Client: The target is Dnd system-associated protein 4 from Actinomycetes bacterium: MKVDSKKTFLDFDKNSKDIYDLLGKKFAGIGKAPANVDLFVFAMAYGFHNGNKVDAIQKSGTGVRVEYIKPEHELLMSAIQFAETGSAESLLDQEQRFLIAERYAEGGIRLLKDAAEQPGDFLQDISGQMSILFKNLDFEN

The starting minibinder is: KKKKKIIKKLVRRLKNLLKAKQKNLDKLLKRRDDDDDDDIGSELIKLMSNFFFLVVVVTAFGKRRRDDDDDDEKIIRFQEEVGEVLDKIIEKV

Here is the predicted structure of the unmutated complex.
């Protein structure tokens, strides 16, 4: 039985709006910053990969409107939800899926902030991590 | 067994496509600092997210074994949905 979420926002933690602004500038360079939904989805995947999930979100009225979430975004959230719960039946629970997504996105955005504050080229460092992971990526034997 | 085979084929296909697009990532990184095209930042983060989507898929299905006797049909259907999304990503990348 499917359980739809009543959430209208995927919430940022109260202090994370400034981090989204910082990272938006890093991705933009001299151009236009990407949308916050794109930053959220990237941060969520990055947080999950690094095993960094916050315990709770302190809401402050900032976030991404749920209506901006595309089907491909929600499928990624479902994959994370499945890894977290170990249960295919949990995939019927959209509210749980969004709550898990928020916690991983917050964990990921904080890791990305730390990386962006290091000397050097932040995005080249991320690209290097991707190249190493891509070379070593193997499906379980 | 069938679940692993489906995901392995899709991961291999996406891996080959993303390898072919690696130069596009490098190009976007260089253009970001020299070109004020409004879409470069958006394209960059979307391409990076596609790489990490592959990592999430492998992690979610490769190491998840604790509940194997729970609804194999639901798991197979979920893997098929993932495959459909990967096919759409491959078309755009």
């Amino acid at each position: 039985m499917k359980v739809d979420s009543k959430k209208t926002f995927l919430d940022f933690d109260k202090n994370s709006k400034d981090i989204y602004d910082l990272l938006g500038k890093k991705f933009a360079g001299i151009g236009k910053a990407p949308a916050n939904v794109d930053l959220f989805v990237f941060a969520m995947a990055y947080g999950f990969h690094n095993g960094n999930k916050v315990d709770a979100i302190q809401k402050s009225g900032t976030g991404v409107r749920v209506e901006y979430i595309k089907p491909e975004h929600e499928l990624l959230m479902s994959a994370i939800q499945f890894a977290e719960t170990g249960s295919a039946e949990s995939l019927l629970d959209q509210e749980q899926r969004f709550l898990i997504a928020e916690r991983y996105a917050e964990g990921g955005i904080r890791l990305l902030k730390d990386a962006a504050e290091q000397p050097g080229d932040f995005l080249q460092d991320i690209s290097g991590q991707m190249s190493i992971l891509f070379k070593n990526l193997d499906f379980e034997n | 067994k069938k679940k692993k085979k489906i995901i392995k084929k899709l991961v291999r296909r996406l891996k080959n496509l993303l390898k072919a697009k690696q130069k596009n990532l490098d190009k976007l990184l260089k253009r970001r600092d020299d070109d004020d095209d409004d879409d470069i930042g958006s394209e960059l983060i979307k391409l990076m997210s596609n790489f990490f989507f592959l990592v999430v898929v492998v992690t979610a299905f490769g190491k998840r074994r604790r509940d194997d006797d729970d609804d194999d049909e639901k798991i197979i259907r979920f893997q098929e949905e993932v495959g459909e999304v990967l096919d759409k990503i491959i078309e755009k990348v």

Consultant: Every structure and binding outcome here is predicted rather than measured.

Client: Good or bad for binding: Arg32Met+Val58Thr?

Consultant: Very bad, by prediction. In the parent, Arg32 on the first helix hydrogen-bonds to the target's Lys26 backbone and rests against its Phe27 and Leu123, while Val58 on the second meets target Leu137 and Phe139. Methionine cannot donate that bond, and threonine brings a hydroxyl to a greasy patch. Either could matter, but the variant cannot be placed reliably.

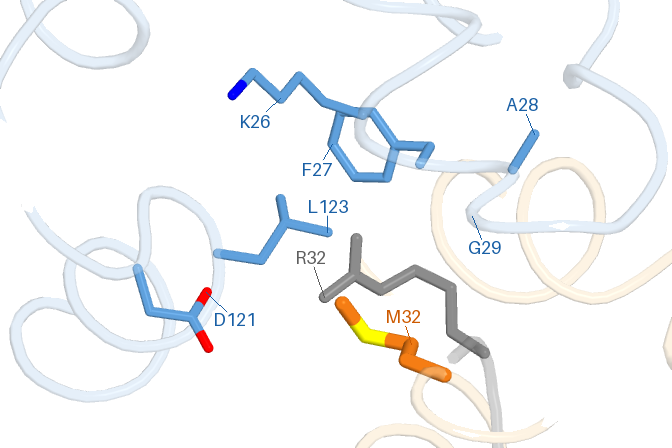
Arg32Met laid onto the parent's pose near target Lys26, Phe27 and Leu123, with the old side chain gray, the new one orange and target residues blue. Each close-up shows one of several predicted models, with close polar atoms joined by dashes; some don't hold up in repeat predictions, and the text doesn't count them.

Client: Is binding worse or better with Arg12Lys+Gln22Leu?

Consultant: Better, as modelled, so this becomes the parent. Binder position 12 makes no lasting contact either way. Leu22 trades glutamine's hydrogen bond to target Ser131 for packing against Met130, Ser131 and Phe134. Covering that largely nonpolar surface is a plausible reason, though the mutations are not separated.

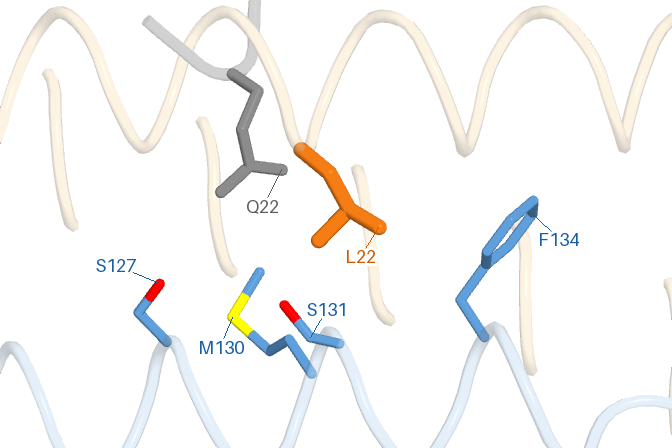
Gln22Leu beside target Met130, Ser131 and Phe134.

Client: What happens when the binder carries Ser49Thr+Val82Thr?

Consultant: Predicted binding stays about level, and the parent stands. Threonine's extra methyl lets binder position 49 settle against target Val41 and Phe42, which serine only grazes. Position 82, on the third helix, has no persistent contact in either design.

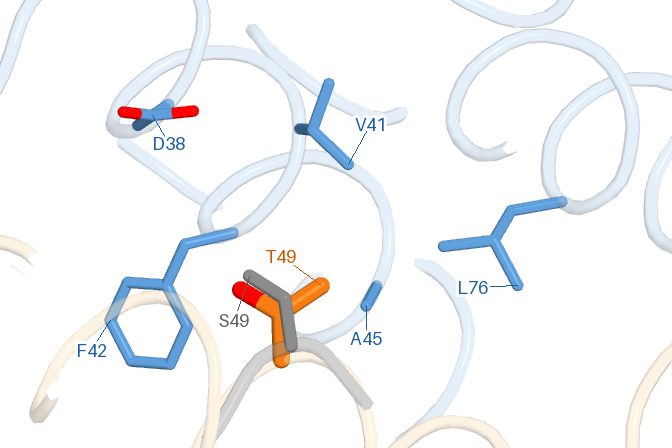
Ser49Thr near target Val41 and Phe42.

Client: Your verdict on Arg32His+Gly83Ile: a help, a hindrance or neither?

Consultant: A predicted hindrance. In this parent, Arg32 forms a salt bridge with target Asp121. Histidine, shorter and mostly uncharged, keeps no stable contact. Binder position 83 stays off the interface, so the lost bridge is the more visible suspect.

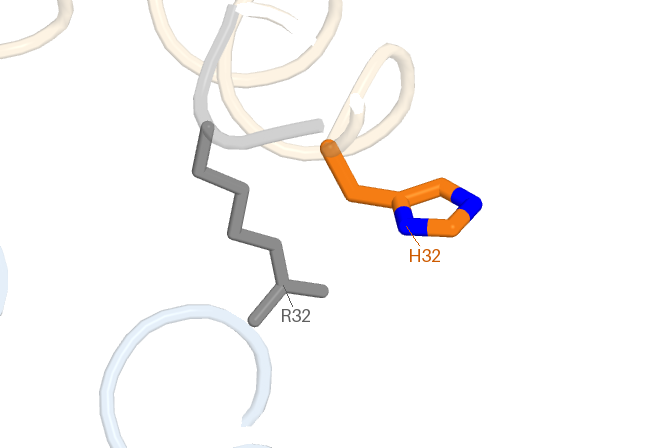
Arg32His with the old binder laid onto the new pose and no target residue near enough to draw.

Client: Good or bad: Ser42Thr+Asp72Leu+Ile75Glu?

Consultant: Neither, in the prediction, so the parent stays. Binder position 42 only brushes target Pro34 and Asp38 before and after, and 72 remains out of contact. Glu75 gives up isoleucine's packing on target Phe82, which suggests that contact is dispensable.

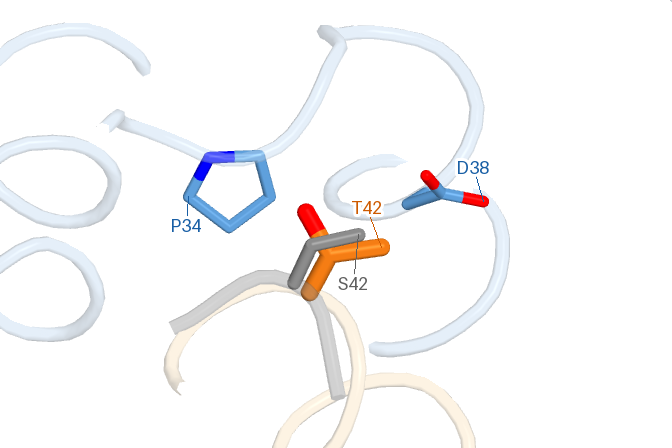
Ser42Thr near target Pro34 and Asp38.

Client: Worse or better with Lys15Gln+Ser49Thr+Asn50Ala?

Consultant: Computed binding is better, and all three carry forward. Gln15 keeps lysine's contact with target Phe134, lets go of Phe139 and hydrogen-bonds to the Leu137 backbone. The binder's Thr49 leans on target Phe42. Position 50 has no steady partner, though alanine generally favors a helix. The credit cannot be divided.

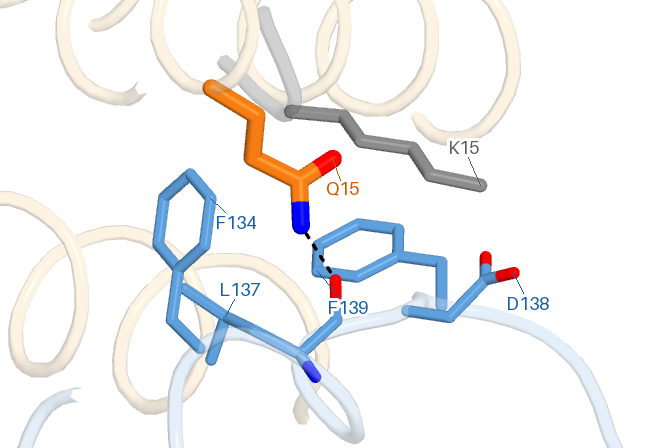
Lys15Gln among target Phe134, Leu137 and Phe139.

Client: What happens with Ser42Thr+Phe78Ile+Val82Thr?

Consultant: Binding probably deteriorates. The binder's Phe78 spans target Leu75, Ser78, Ala79, Phe82 and Leu91, whereas isoleucine reaches only Leu91. Thr82 loosens valine's contact with target Leu75, and Thr42 stays marginal. Both threonines appeared in neutral designs, so I suspect the lost ring.

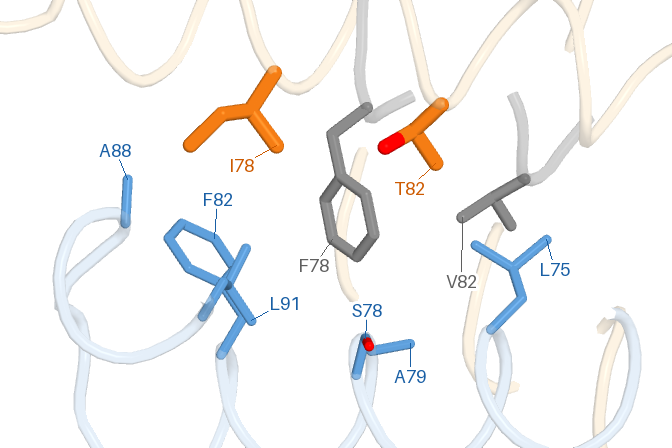
Phe78Ile and Val82Thr near target Leu75, Phe82 and Leu91.

Client: Would Gly41His+Ile45Arg+Ala60Val help, hinder or do neither?

Consultant: They are expected to hinder badly, leaving no trustworthy pose. The parent's Ile45 nestles among target Phe27, Pro34, Asp38, Leu39 and Phe42, a mostly nonpolar site likely to resist a buried charge. Its Gly41 skims target Phe27 and its Ala60 sits against Ala83, so larger side chains might crowd both spots.

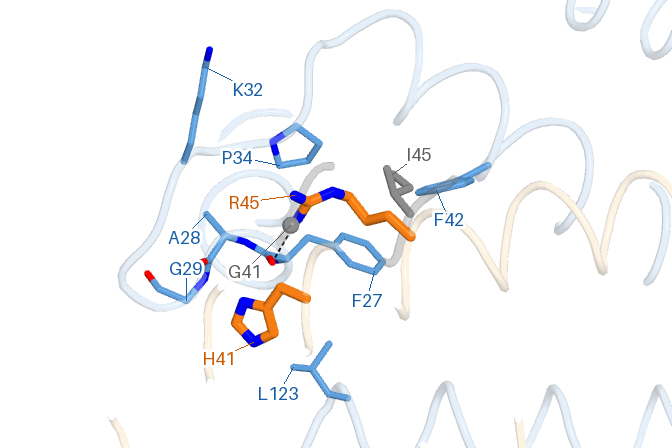
Ile45Arg and Gly41His near target Phe27, Pro34 and Phe42.

Client: Good or bad: Asp33Asn+Phe52Ala+Phe53Lys?

Consultant: Very bad in the model, and the binder shifts position. Its Phe52 lies against target Phe42, Ala45, Tyr46, His49 and Met130, and alanine probably leaves that space unfilled. Lys53 still meets target Leu76 but brings charge where a ring sat. Asn33 loses only a glancing contact with target Ile30.

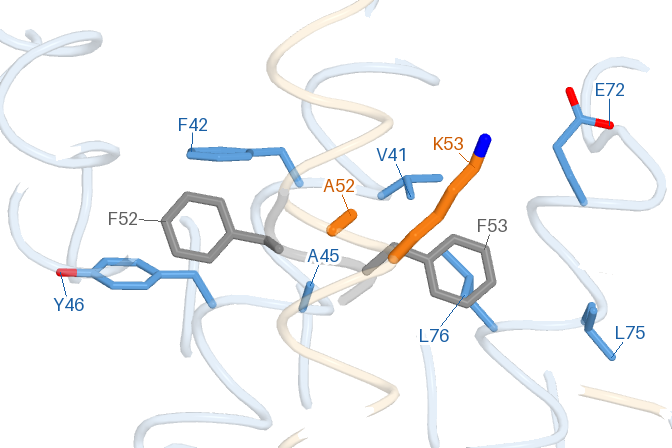
Phe52Ala and Phe53Lys near target Phe42, Tyr46 and Leu76.

Client: Is binding worse or better with Gly41Ser+Phe51His?

Consultant: Predicted to be far worse, with no dependable placement. The parent's Phe51 covers target Met130, Leu133 and Phe134, an oily patch that likely suits polar histidine poorly. Serine also adds a side chain where the binder's Gly41 passes near target Phe27 and Pro34. Either might be responsible.

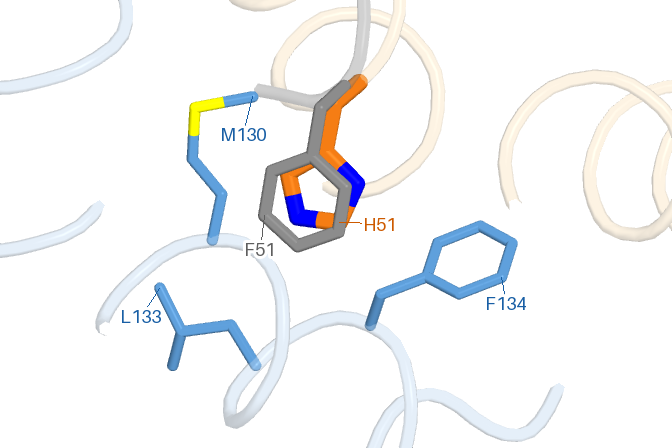
Phe51His beside target Met130, Leu133 and Phe134.

Client: What happens with Arg32Asn+Ile75Leu+Glu81Tyr?

Consultant: Modelled binding deteriorates sharply. The parent's Arg32 bonds to the backbones of target Lys26 and Ile30, pairs with Asp121 and packs against Phe27 and Leu123. Short, neutral asparagine keeps none of this. The binder's Leu75 meets target Phe82 and its Tyr81 retains target Leu75, which points toward position 32.

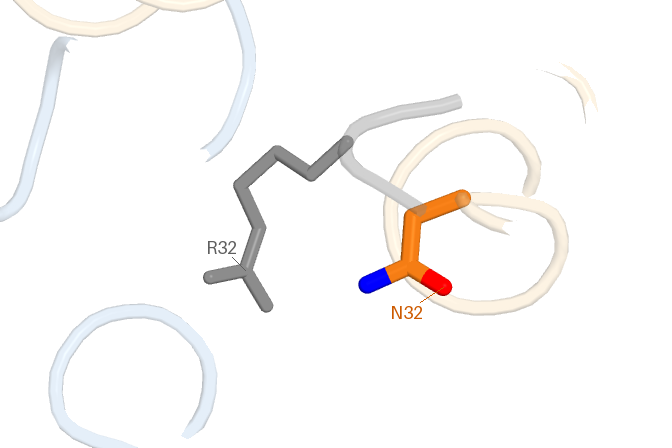
Arg32Asn with the old binder laid onto the new pose and no target residue within drawing range.

Client: And your verdict on Arg32Trp+Phe51Val?

Consultant: A large predicted hindrance. Trp32 packs against target Phe27 and Leu123 and hydrogen-bonds to the Phe27 backbone, but cannot form the Asp121 salt bridge. The binder's Val51 keeps target Phe134 while losing Met130 and Leu133. Bulk may be no substitute for charge at 32, and valine may be too small at 51.

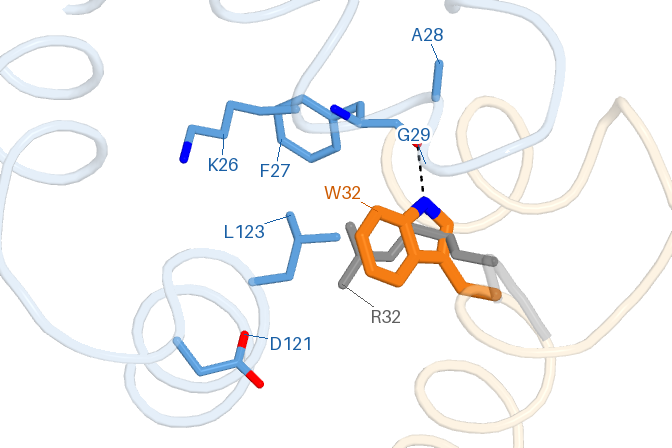
Arg32Trp among target Phe27, Asp121 and Leu123.

Client: Good or bad: Asp36Val+Phe61Lys?

Consultant: Very bad, as computed, and no convincing pose emerges. The parent's Asp36, in a loop, merely skims target Ile30 and Gly31, while its Phe61 rests on target Phe82. Losing that aromatic pairing could hurt, but these modest contacts do not explain so large a drop.

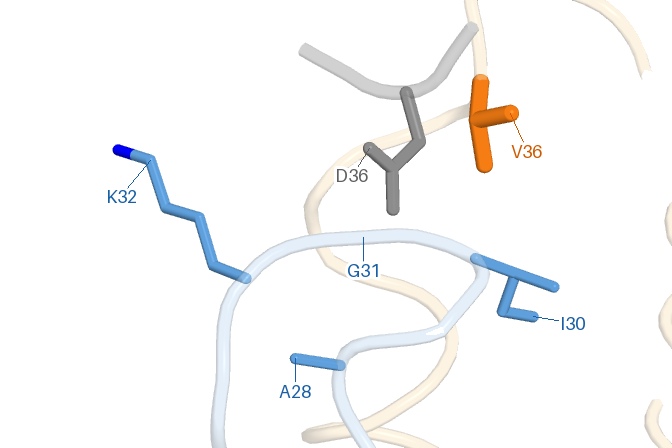
Asp36Val near target Ile30 and Gly31.

Client: Worse or better with Asp34Arg+Asp38Glu+Leu44Ile?

Consultant: Better, by prediction, making this the new parent. In the binder's loop, the longer Glu38 reaches target Lys32, where aspartate had no regular contact, and their opposite charges may help. Binder Ile44 packs on target Phe27 as leucine did, and Arg34, like aspartate, just grazes target Ile30. No mutation is isolated.

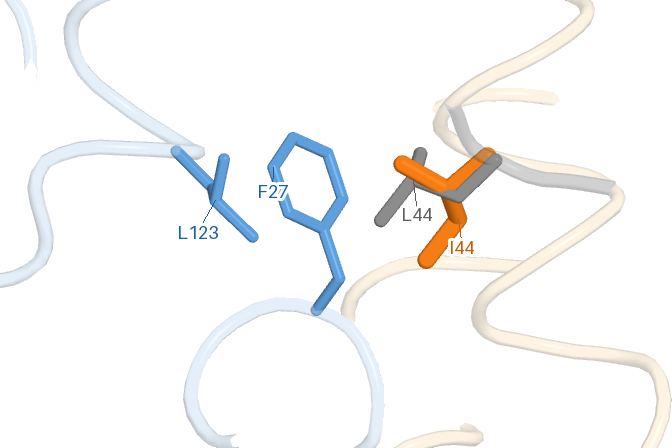
Leu44Ile beside target Phe27 and Leu123.

Client: What happens with Arg32His+Val56Ile?

Consultant: Binding probably deteriorates severely. His32 again loses arginine's hydrogen bonds, packing and salt bridge. The binder's Val56 fits among target Ala45, Phe48, Leu76, Ala79 and Ile80, and isoleucine, though larger, loses Leu76 and Ala79. That hints at a pocket with little spare room.

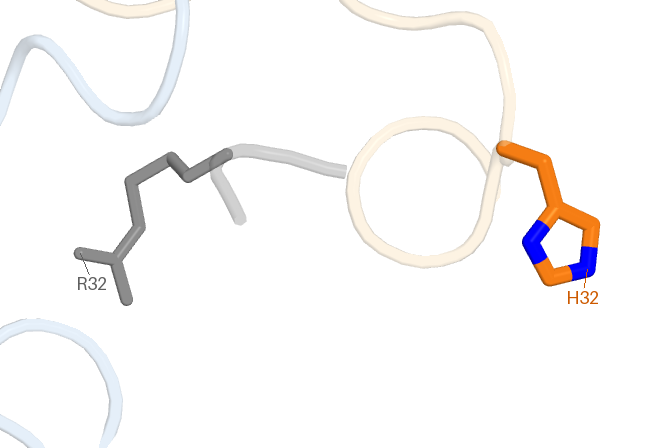
Arg32His with the old binder laid onto the new pose and no target residue close enough to show.

Client: Is Leu18Val+Ile45Trp a help, a hindrance or neither?

Consultant: A major hindrance, in the prediction. The binder's Val18 meets target Phe134 more firmly than leucine did. Its Trp45 keeps target Phe27, Pro34 and Phe42 but loses Asp38 and Leu39, and Arg32 loses its bonds to the target backbone. The big ring may sit too high and disturb that region.

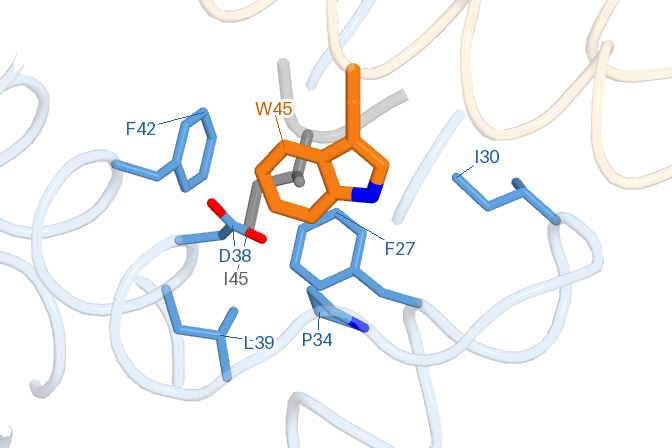
Ile45Trp among target Phe27, Pro34, Leu39 and Phe42.

Client: Good or bad: Val56Ile+Ala60Asp+Glu73Asp?

Consultant: Bad, as modelled. Ile56 again misses target Leu76 and Ala79. Asp60 still touches target Ala83, but sets a charge against a methyl group, which is probably unfavorable. Binder position 73 remains off the interface, while the distant Arg32 loses its bonds to the target backbone.

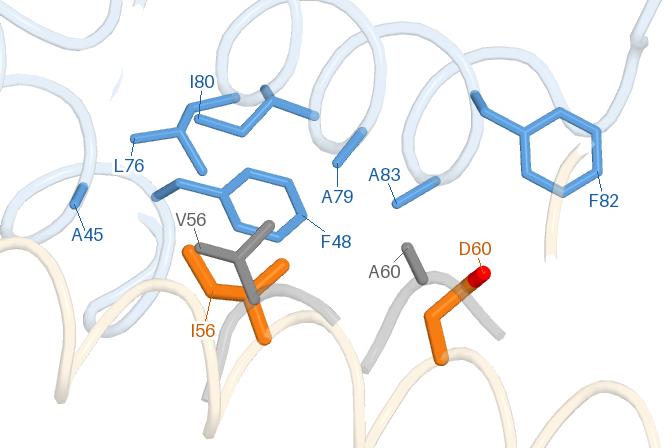
Val56Ile and Ala60Asp near target Phe48, Ala79 and Ala83.

Client: Worse or better with Phe53Gln+Val56Ile+Asp71Asn?

Consultant: Expected to be worse. Gln53 keeps phenylalanine's contact with target Leu76 and adds a hydrogen bond to the Glu72 backbone, but Ile56 loses target Ala79 and Ile80. Binder position 71 has no regular partner. Every Ile56 design so far declines, which suggests a poor fit, though it never appears alone.

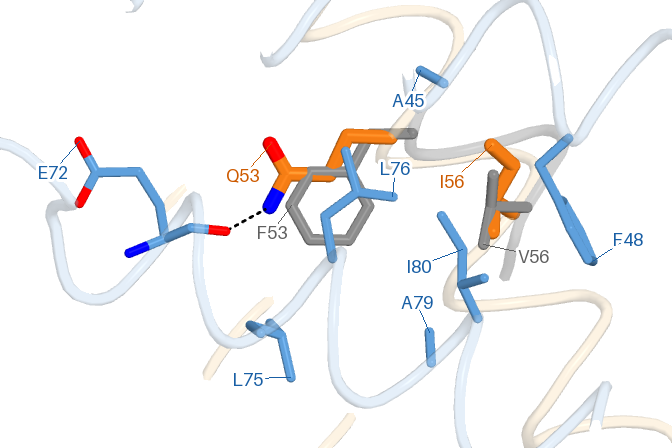
Val56Ile and Phe53Gln near target Phe48, Glu72 and Leu76.

Client: What happens with Val56Phe+Arg65Gln+Val82Ser?

Consultant: Predicted binding deteriorates, and the pose moves. Phe56 touches only target Phe48 and Ala83, apparently too large for valine's pocket. The binder's Gln65 loses arginine's contact with target Phe82, and its Ser82 loses valine's with target Leu75.

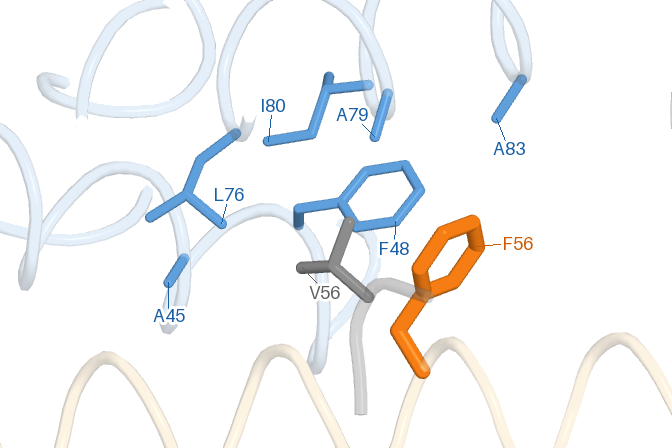
Val56Phe near target Phe48, Ala79 and Ala83.

Client: Which design is best overall?

Consultant: The one carrying Arg12Lys+Lys15Gln+Gln22Leu+Asp34Arg+Asp38Glu+Leu44Ile+Ser49Thr+Asn50Ala. It is predicted to bind far better than the start, with a confidently modelled interface.

Its sequence is: KKKKKIIKKLVKRLQNLLKAKLKNLDKLLKRRDRDDDEDIGSEIIKLMTAFFFLVVVVTAFGKRRRDDDDDDEKIIRFQEEVGEVLDKIIEKV

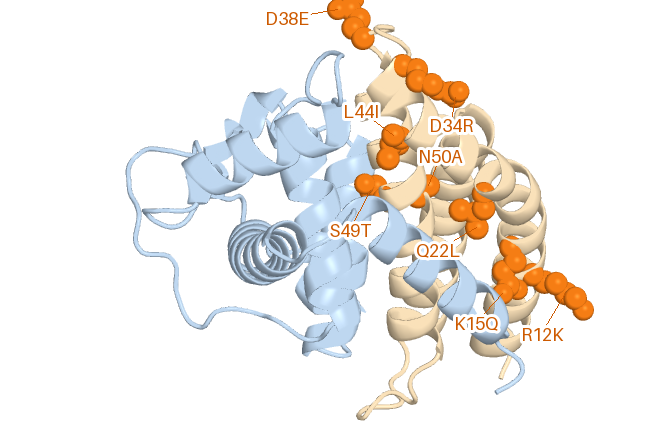
The final complex, with the target pale blue, the binder pale orange and side chains that differ from the start as orange spheres.

Client: What does this target want from a binder?

Consultant: The predictions favor a nonpolar second helix with closely matched side chains. That means medium, branched Ile45 by target Phe27 and Leu39, flexible Met48 between target Phe42 and Met130, and aromatic Phe51 and Phe52 over the surface running from target Tyr46 to Phe134. Compact Val56 suits the pocket by target Phe48 and Ala79, with small residues at binder positions 41 and 60. On the third helix, Phe78 covers the target's Leu75 and Leu91 patch.

Around that core, they favor Arg32, whose length and charge reach the target's Lys26 backbone and Asp121. The improving designs also bring Gln15 to the target's Leu137 backbone, Leu22 to its Phe134 and Glu38 to its Lys32.

They argue against replacing Arg32, shrinking the aromatics at 51, 52 or 78, enlarging 45 or 56, and putting charge into the nonpolar core. Because the mutations always come in groups, each preference remains an inference.